# Design review: a nanobody against NADH-quinone oxidoreductase subunit C

The target was subunit C of NADH-quinone oxidoreductase, the respiratory enzyme known as complex I. The site combined a helical face with neighbouring loops and short strands, offering both charged and nonpolar surface.

Target sequence: MLNLQPLLDQFQATTSQFRDNVRVVVAADKAHALLTTLKEQHGFDMLVDITAVDYLEYEGATDRFGVVYCVLSTETGERLVVKTHVNEPNPTLPTATNLWRGADWMEREVFDMFGITFAGHPDLRRILMPEEFTSYPLRKDYPLKGRGERHNFPVITRSES

Starting nanobody (VHH), 113 residues: QVQLQESGGGLVQPGGSLRLSCAASGTIVRNSLMGWYRQAPGKERELVASILGDRFISYAESVEGRFTISRDNVKNTLYLQMNSLKPEDTAMYYCRDLFTLSWGQGTQVTVSS

Folding the sequences together gives this model.
């Protein structure tokens, strides 16, 4: 089991618990370096997922977007969740495609849905929406269109930072 | 191939200043996430400062307010201005391109009376 305290101290990060996973919360300007350290020094050789949350209507939220990385050590089976926050007008993070090839598609999907950009990404284009389309369908200020469904993915945010 | 060459290290008294330089070739400093790491004897390398564009400038807590990372895009060179140096800043300092994961050779900084 990874001892997180040295990592938290090094990157001025905090922890939170979500279900069976420990989340490490880190500022955006330290996130890439923390992810690099996890891969290089702690064996997190697999990126499972990159997701985002729009906090626009959440009470008490001081940030517009959360961006969540789920990483895994294939040797130990250990999972770790790393969360950071980005804000308007130009929500941006450094790309993780240099660390994990799978980040390519995951970052494109986050960009396409939320307009969060990843600096250094080799081919950050919209893959789900036409390039002329200027709205982002998973942002809370995107008009709801005819389906009647609301996404429930903010439900996991009841216990997050 | 990416080549990173550090310079500017040396021996300095506590409270003194040094400016480290990292000349880069095979990468464009402006387009990459560049960083300074240090390694004290018996310790692991730690990130000291990093820079990407104008928006992503980050410092380790132990050096914030004393060190300044910067770059010269014309010379394709990364800098670390180190002020108010303390004995605990003694380490080998390395330039790194965090997107290519390339390391420089290192330059020694020693702070002692």
């Amino acid at each position: 089991m990874l001892n997180l305290q040295p990592l938290l101290d090094q990157f001025q990060a905090t922890t939170s618990q979500f279900r069976d996973n420990v989340r490490v919360v880190v500022a955006a300007d330290k996130a890439h370096a923390l992810l690099t350290t996890l891969k290089e020094q702690h064996g997190f050789d697999m990126l499972v997922d990159i997701t985002a949350v729009d906090y626009l209507e959440y009470e008490g939220a001081t940030d517009r977007f959360g961006v969540v990385y789920c990483v895994l050590s294939t040797e130990t089976g250990e999972r770790l969740v790393v969360k950071t926050h980005v804000n308007e007008p130009n929500p941006t993070l450094p790309t993780a495609t240099n660390l994990w090839r799978g980040a390519d598609w995951m970052e494109r999907e986050v960009f396409d849905m939320f307009g969060i950009t990843f600096a250094g990404h080799p081919d950050l284009r919209r893959i789900l929406m036409p390039e002329e389309f200027t709205s982002y369908p998973l942002r809370k200020d995107y008009p709801l269109k005819g389906r009647g469904e609301r996404h429930n993915f903010p439900v996991i945010t009841r216990s997050e930072s | 191939q990416v080549q990173l060459q550090e310079s500017g290290g040396g021996l300095v008294q506590p409270g003194g200043s040094l400016r480290l330089s990292c000349a880069a070739s095979g990468t464009i400093v402006r387009n990459s996430l560049m960083g300074w790491y240090r390694q004290a004897p018996g310790k692991e390398r730690e990130l000291v400062a990093s820079i990407l564009g104008d928006r992503f400038i980050s410092y380790a807590e132990s050096v914030e307010g004393r060190f300044t990372i910067s770059r010269d895009n014309v010379k394709n060179t990364l800098y670390l201005q180190m002020n108010s140096l303390k004995p605990e800043d003694t380490a080998m300092y390395y330039c790194r391109d965090l997107f290519t994961l390339s390391w420089g050779q290192g330059t020694q900084v020693t702070v002692s009376s």

Every structure and binding outcome here was a computational prediction, with nothing measured. Residues are numbered sequentially along each chain, without an antibody numbering scheme. Each round altered the parent sequence, meaning the best design up to that point.

## 1. R55V and L98M

Together, R55V and L98M were a predicted improvement on the parent sequence. In CDR2, R55 had hydrogen-bonded to the target's T92 and N90 backbone, while valine made no consistent contact in this model. In CDR3, M98 kept leucine's backbone hydrogen bond to target N98 and added packing against A33, plausibly through its longer, flexible side chain.

Elsewhere, binder L52 reached target A119, and binder S58 gained hydrogen bonds to target D29 and K30. Neither substitution could be credited alone, and both were carried forward.

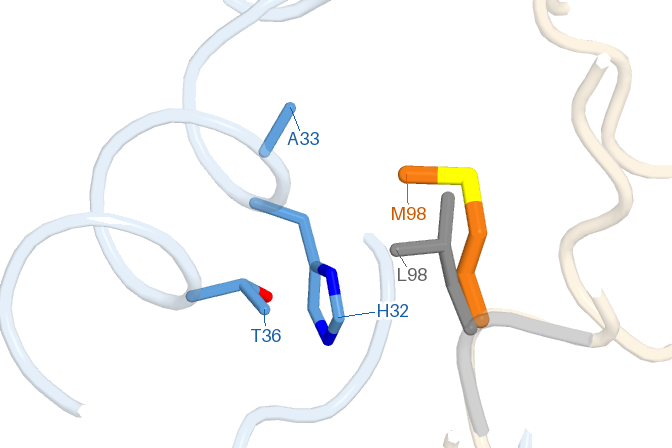
L98M beside target H32, A33 and T36, with the old side chain gray, the new one orange and the target's residues blue. The close-ups each come from a single predicted structure, whose polar contacts are dashed; the text counts only contacts that most of the models share.

## 2. I28T

The I28T mutant looked like an improvement in the prediction. This CDR1 position had no lasting contact with the target as either isoleucine or threonine, so the contacts did not explain the gain. T28 joined the parent sequence.

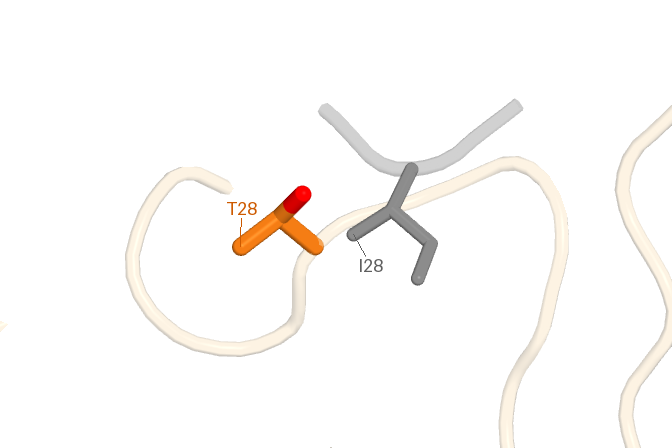
I28T, with no target residue near enough to draw.

## 3. Y59S and F99N

Compared with the parent sequence, Y59S with F99N was predicted to bind far more weakly. In CDR2, Y59 had made a backbone hydrogen bond to target K30. In CDR3, F99 had rested against target H32, P94, T95 and N98, with a backbone hydrogen bond to N98.

The variant could not be placed reliably on the target. A small, polar asparagine probably could not replace the ring's broad surface, although Y59S may have contributed. Both were dropped.

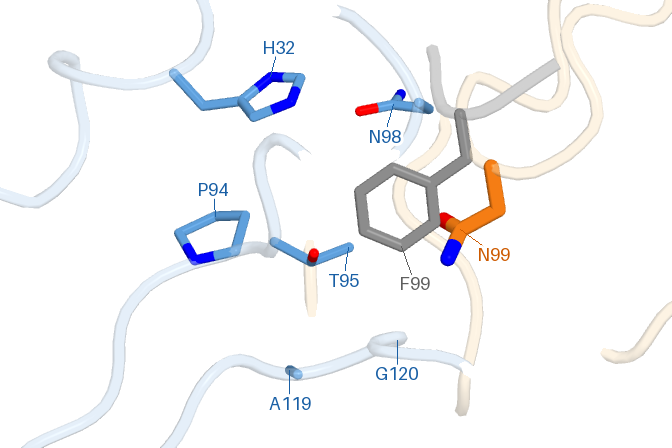
F99N among target H32, P94, T95, N98, A119 and G120.

## 4. F99M

The computed effect of F99M on binding was strongly negative. Methionine still touched target T95 and N98 but lost H32, P94 and the backbone hydrogen bond. CDR2 loosened too: binder S58 let go of target D29, and binder V55 lost a contact it had by then made with target T92. Hydrophobicity alone seemed insufficient where a flat ring had met histidine and proline rings. F99 stayed.

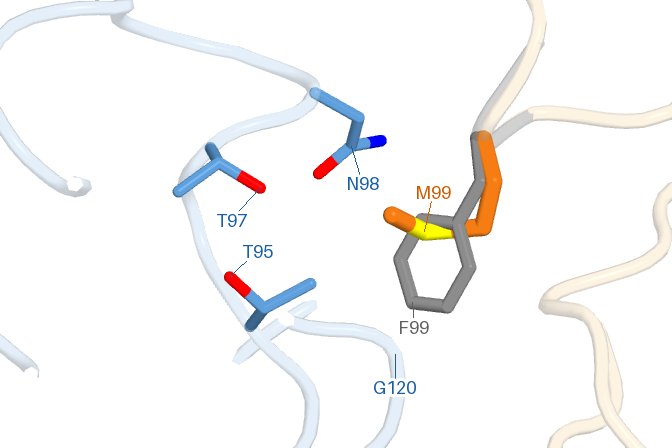
F99M near target T95, T97, N98 and G120, with the old binder laid onto the new pose.

## 5. Y59Q

Y59Q was a predicted regression from the parent sequence. The backbone hydrogen bond from binder position 59 to target K30 faded to a glancing contact, and neighbouring S58 lost its own bond to K30. Glutamine has the same backbone atoms as tyrosine, so the ring may have helped indirectly by holding this stretch in position. Y59 was retained.

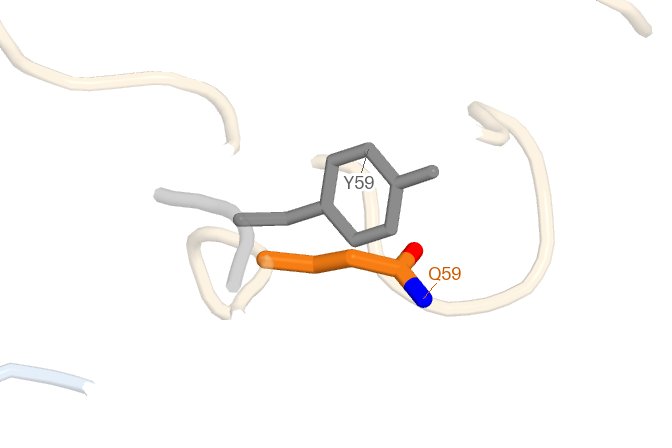
Y59Q, with no target residue within drawing range.

## 6. R30S

The R30S mutant looked like a wash in the modelling. Neither arginine nor serine at this CDR1 position engaged the target consistently, which fitted the indifference to losing a long, charged side chain. The parent sequence kept R30.

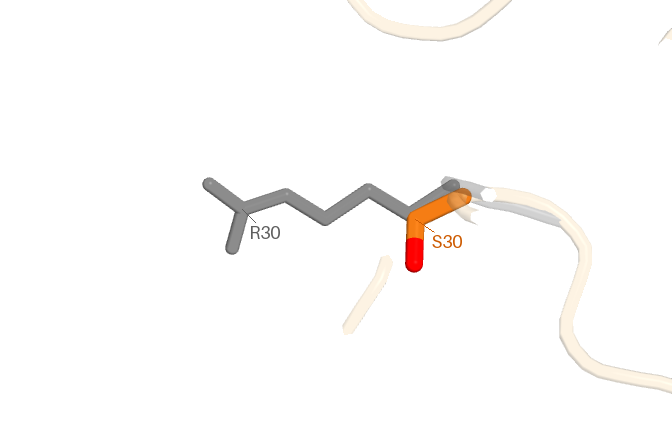
R30S, with no target residue close enough to show.

## 7. F99V

Against the parent sequence, F99V was much weaker in predicted binding. Phenylalanine's contacts with target H32, P94, T95 and N98 gave way to an uncertain binding mode. Valine is nonpolar but short and branched, and probably could not span that patch. Like methionine, it pointed to a need for aromatic size and shape, and it was discarded.

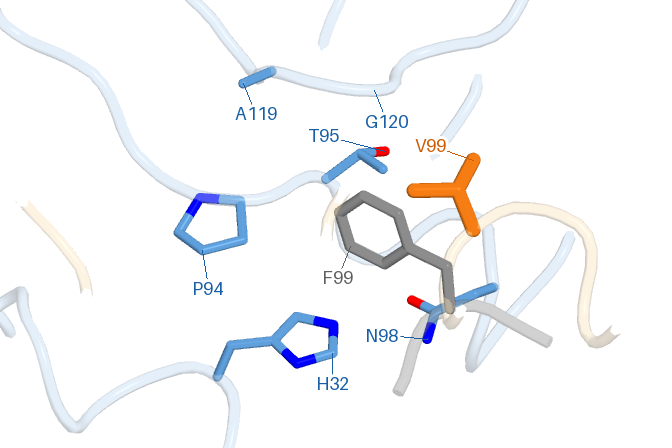
F99V facing target H32, P94, T95, N98, A119 and G120.

## 8. F56E and S58Y

The modelled effect of F56E with S58Y was sharply negative. In CDR2, F56 had lain against target D29 and P94, while S58 had hydrogen-bonded to D29 and K30. No dependable complex emerged for the variant. Glutamate may have been repelled by D29, and tyrosine may have crowded the serine's space, but the pair could not be separated. Neither was kept.

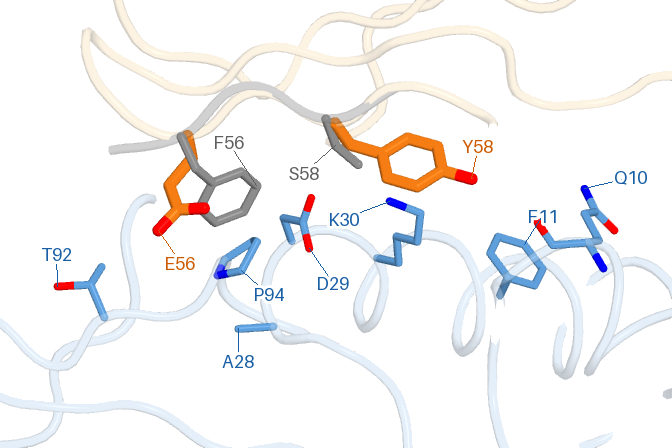
F56E and S58Y near target D29, K30, T92 and P94, with the variant laid onto the earlier design's pose.

## 9. L33V, L52P and I57V

L33V, L52P and I57V together were a large predicted regression. L33 in CDR1 had contacted target H32 and P94, L52 in CDR2 had contacted P94 and A119, and I57 had only grazed D29. The variant's position on the target was unresolved. Shortening both leucines could have stripped nonpolar cover from P94, and proline could have distorted CDR2, though no single cause was isolated. The set was dropped.

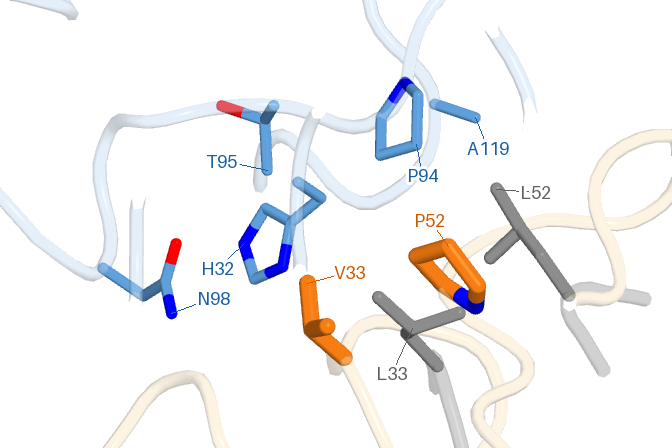
L52P and L33V around target H32, P94 and A119.

## 10. F56R and S58N

The F56R and S58N mutant looked like a long step backward in the prediction. No credible placement replaced binder F56's packing against target D29 and P94 or binder S58's bonds to D29 and K30. Arginine might have paired with D29, and asparagine can hydrogen-bond, but these possibilities apparently did not make up for losing the ring and the compact serine. The parent sequence stood.

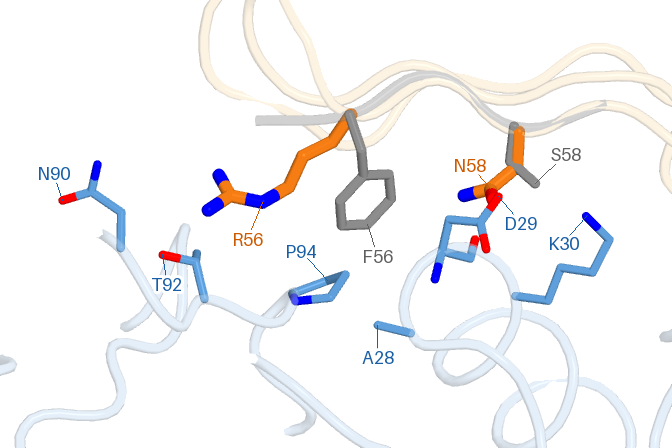
F56R and S58N near target D29, K30, N90 and P94, with the variant superposed on the earlier design's pose.

## 11. S50R

Relative to the parent sequence, S50R was far weaker in computed binding. This CDR2 serine had only brushed target D29, yet with arginine the nanobody found no reliable fit. A likely reading was that there was too little room for a long side chain, whatever its attraction to D29. S50 stayed.

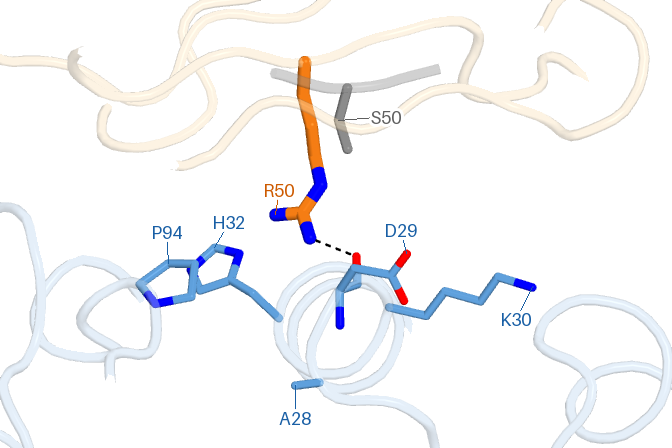
S50R near target D29, K30, H32 and P94.

## 12. I57V, F99Y and T100D

The predicted effect of I57V, F99Y and T100D on binding was positive. Y99 preserved the ring's contacts with target H32, P94, T95 and N98, along with the backbone bond to N98. It also hydrogen-bonded to the backbones of target T95 and A119, as its added hydroxyl would allow.

Binder V57 skimmed target D29 as isoleucine had, and CDR3 position 100 made no regular contact before or after. Tyrosine was therefore the most plausible contributor, but it was never tested alone. All three entered the parent sequence.

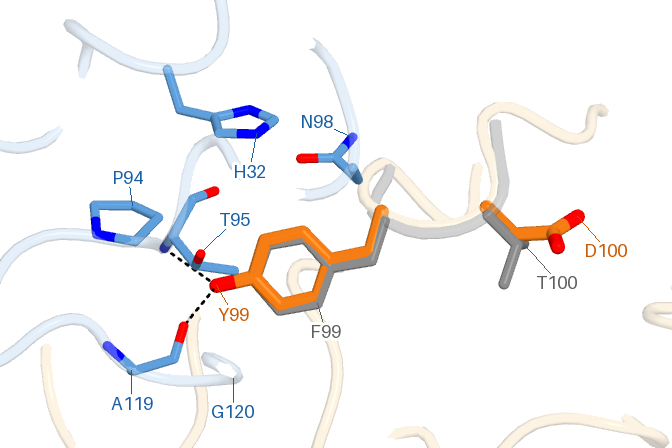
F99Y and T100D, with target H32, P94, T95, N98, A119 and G120.

## 13. L52F and Y59P

L52F with Y59P was a major predicted regression. F52 kept leucine's contact with target A119 but lost P94. P59 only grazed target K30, and binder S58 lost its bond to K30, as it had with Y59Q. Binder F56 gained a contact with target A28.

Proline lacks a backbone NH and restricts the chain, which may have disturbed the bonding to K30, while the bulkier F52 may have fitted poorly. Both were set aside.

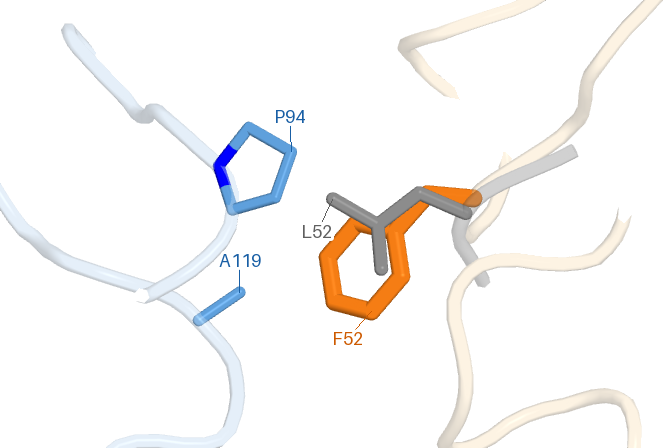
L52F beside target P94 and A119.

## 14. S58R

The S58R mutant looked like a big step backward computationally. Serine had sat against target D29 and hydrogen-bonded to both D29 and K30, whereas arginine yielded no trustworthy complex. This single substitution suggested that a close fit mattered more here than a charge opposite to D29. S58 was retained.

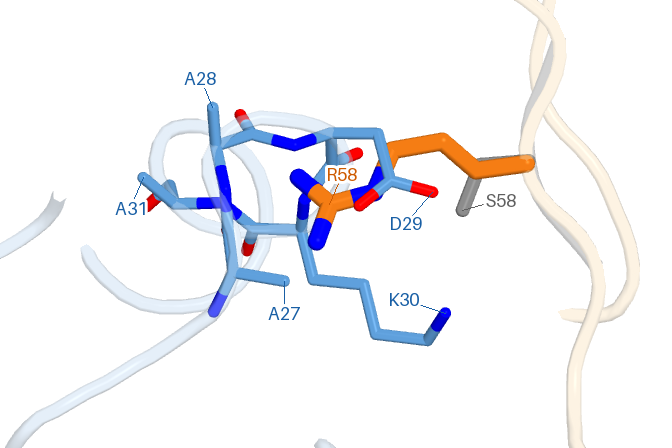
S58R beside target A28, D29 and K30, with the variant laid onto the earlier design's pose.

## 15. S58K

Set against the parent sequence, S58K was predicted to be far weaker. Serine's bonds to target D29 and K30 again gave way to an undetermined binding mode. Repulsion from K30 was possible, but variants carrying uncharged tyrosine or asparagine had also fared badly, albeit alongside other substitutions. Excess size was the simplest shared explanation, and S58 stayed.

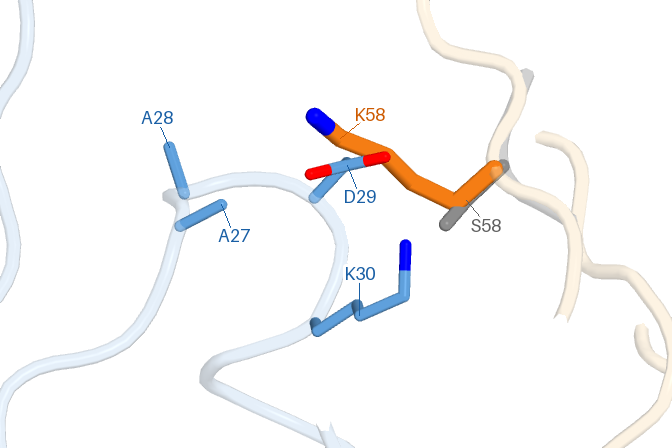
S58K beside target A28, D29 and K30, with the variant superposed on the earlier design's pose.

## The final design and what the target favored

The best design came from round 12 and carried I28T, R55V, I57V, L98M, F99Y and T100D. It was predicted to bind far better than the starting nanobody, with a confidently modelled interface.

Final sequence: QVQLQESGGGLVQPGGSLRLSCAASGTTVRNSLMGWYRQAPGKERELVASILGDVFVSYAESVEGRFTISRDNVKNTLYLQMNSLKPEDTAMYYCRDMYDLSWGQGTQVTVSS

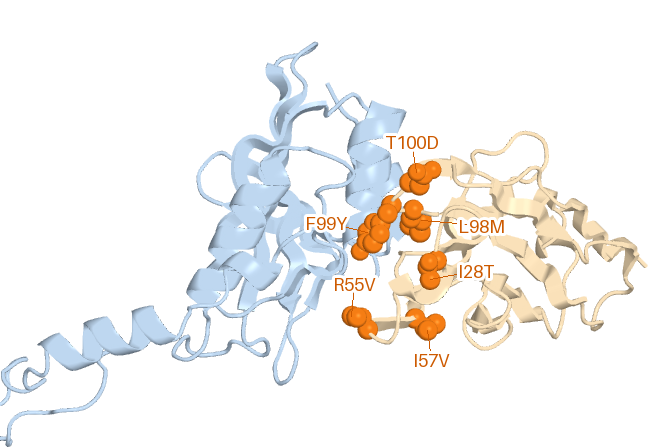
The whole final complex, with the target pale blue, the binder pale orange and side chains that differ from the start as orange spheres.

The predictions favored an aromatic ring at binder position 99 against target H32, P94, T95 and N98. The best design used tyrosine, which also reached the T95 and A119 backbones. Nonpolar binder residues L33, L52 and F56 surrounded target P94, with V55 against T92 and M98 against A33. At target D29 and K30, the preference was for a small serine at binder position 58, supported by Y59. Binder R96's salt bridge to target E40 and framework E61's contact with target Q12 completed the interface, though neither was varied.

The predictions argued against non-aromatic residues at binder position 99, larger side chains at 58, arginine at 50 and replacing Y59. Substitutions at 33, 52 and 56 also looked risky, although they were tried only in combinations. Above all, the modelled site favored close fit over positive charge added near target D29.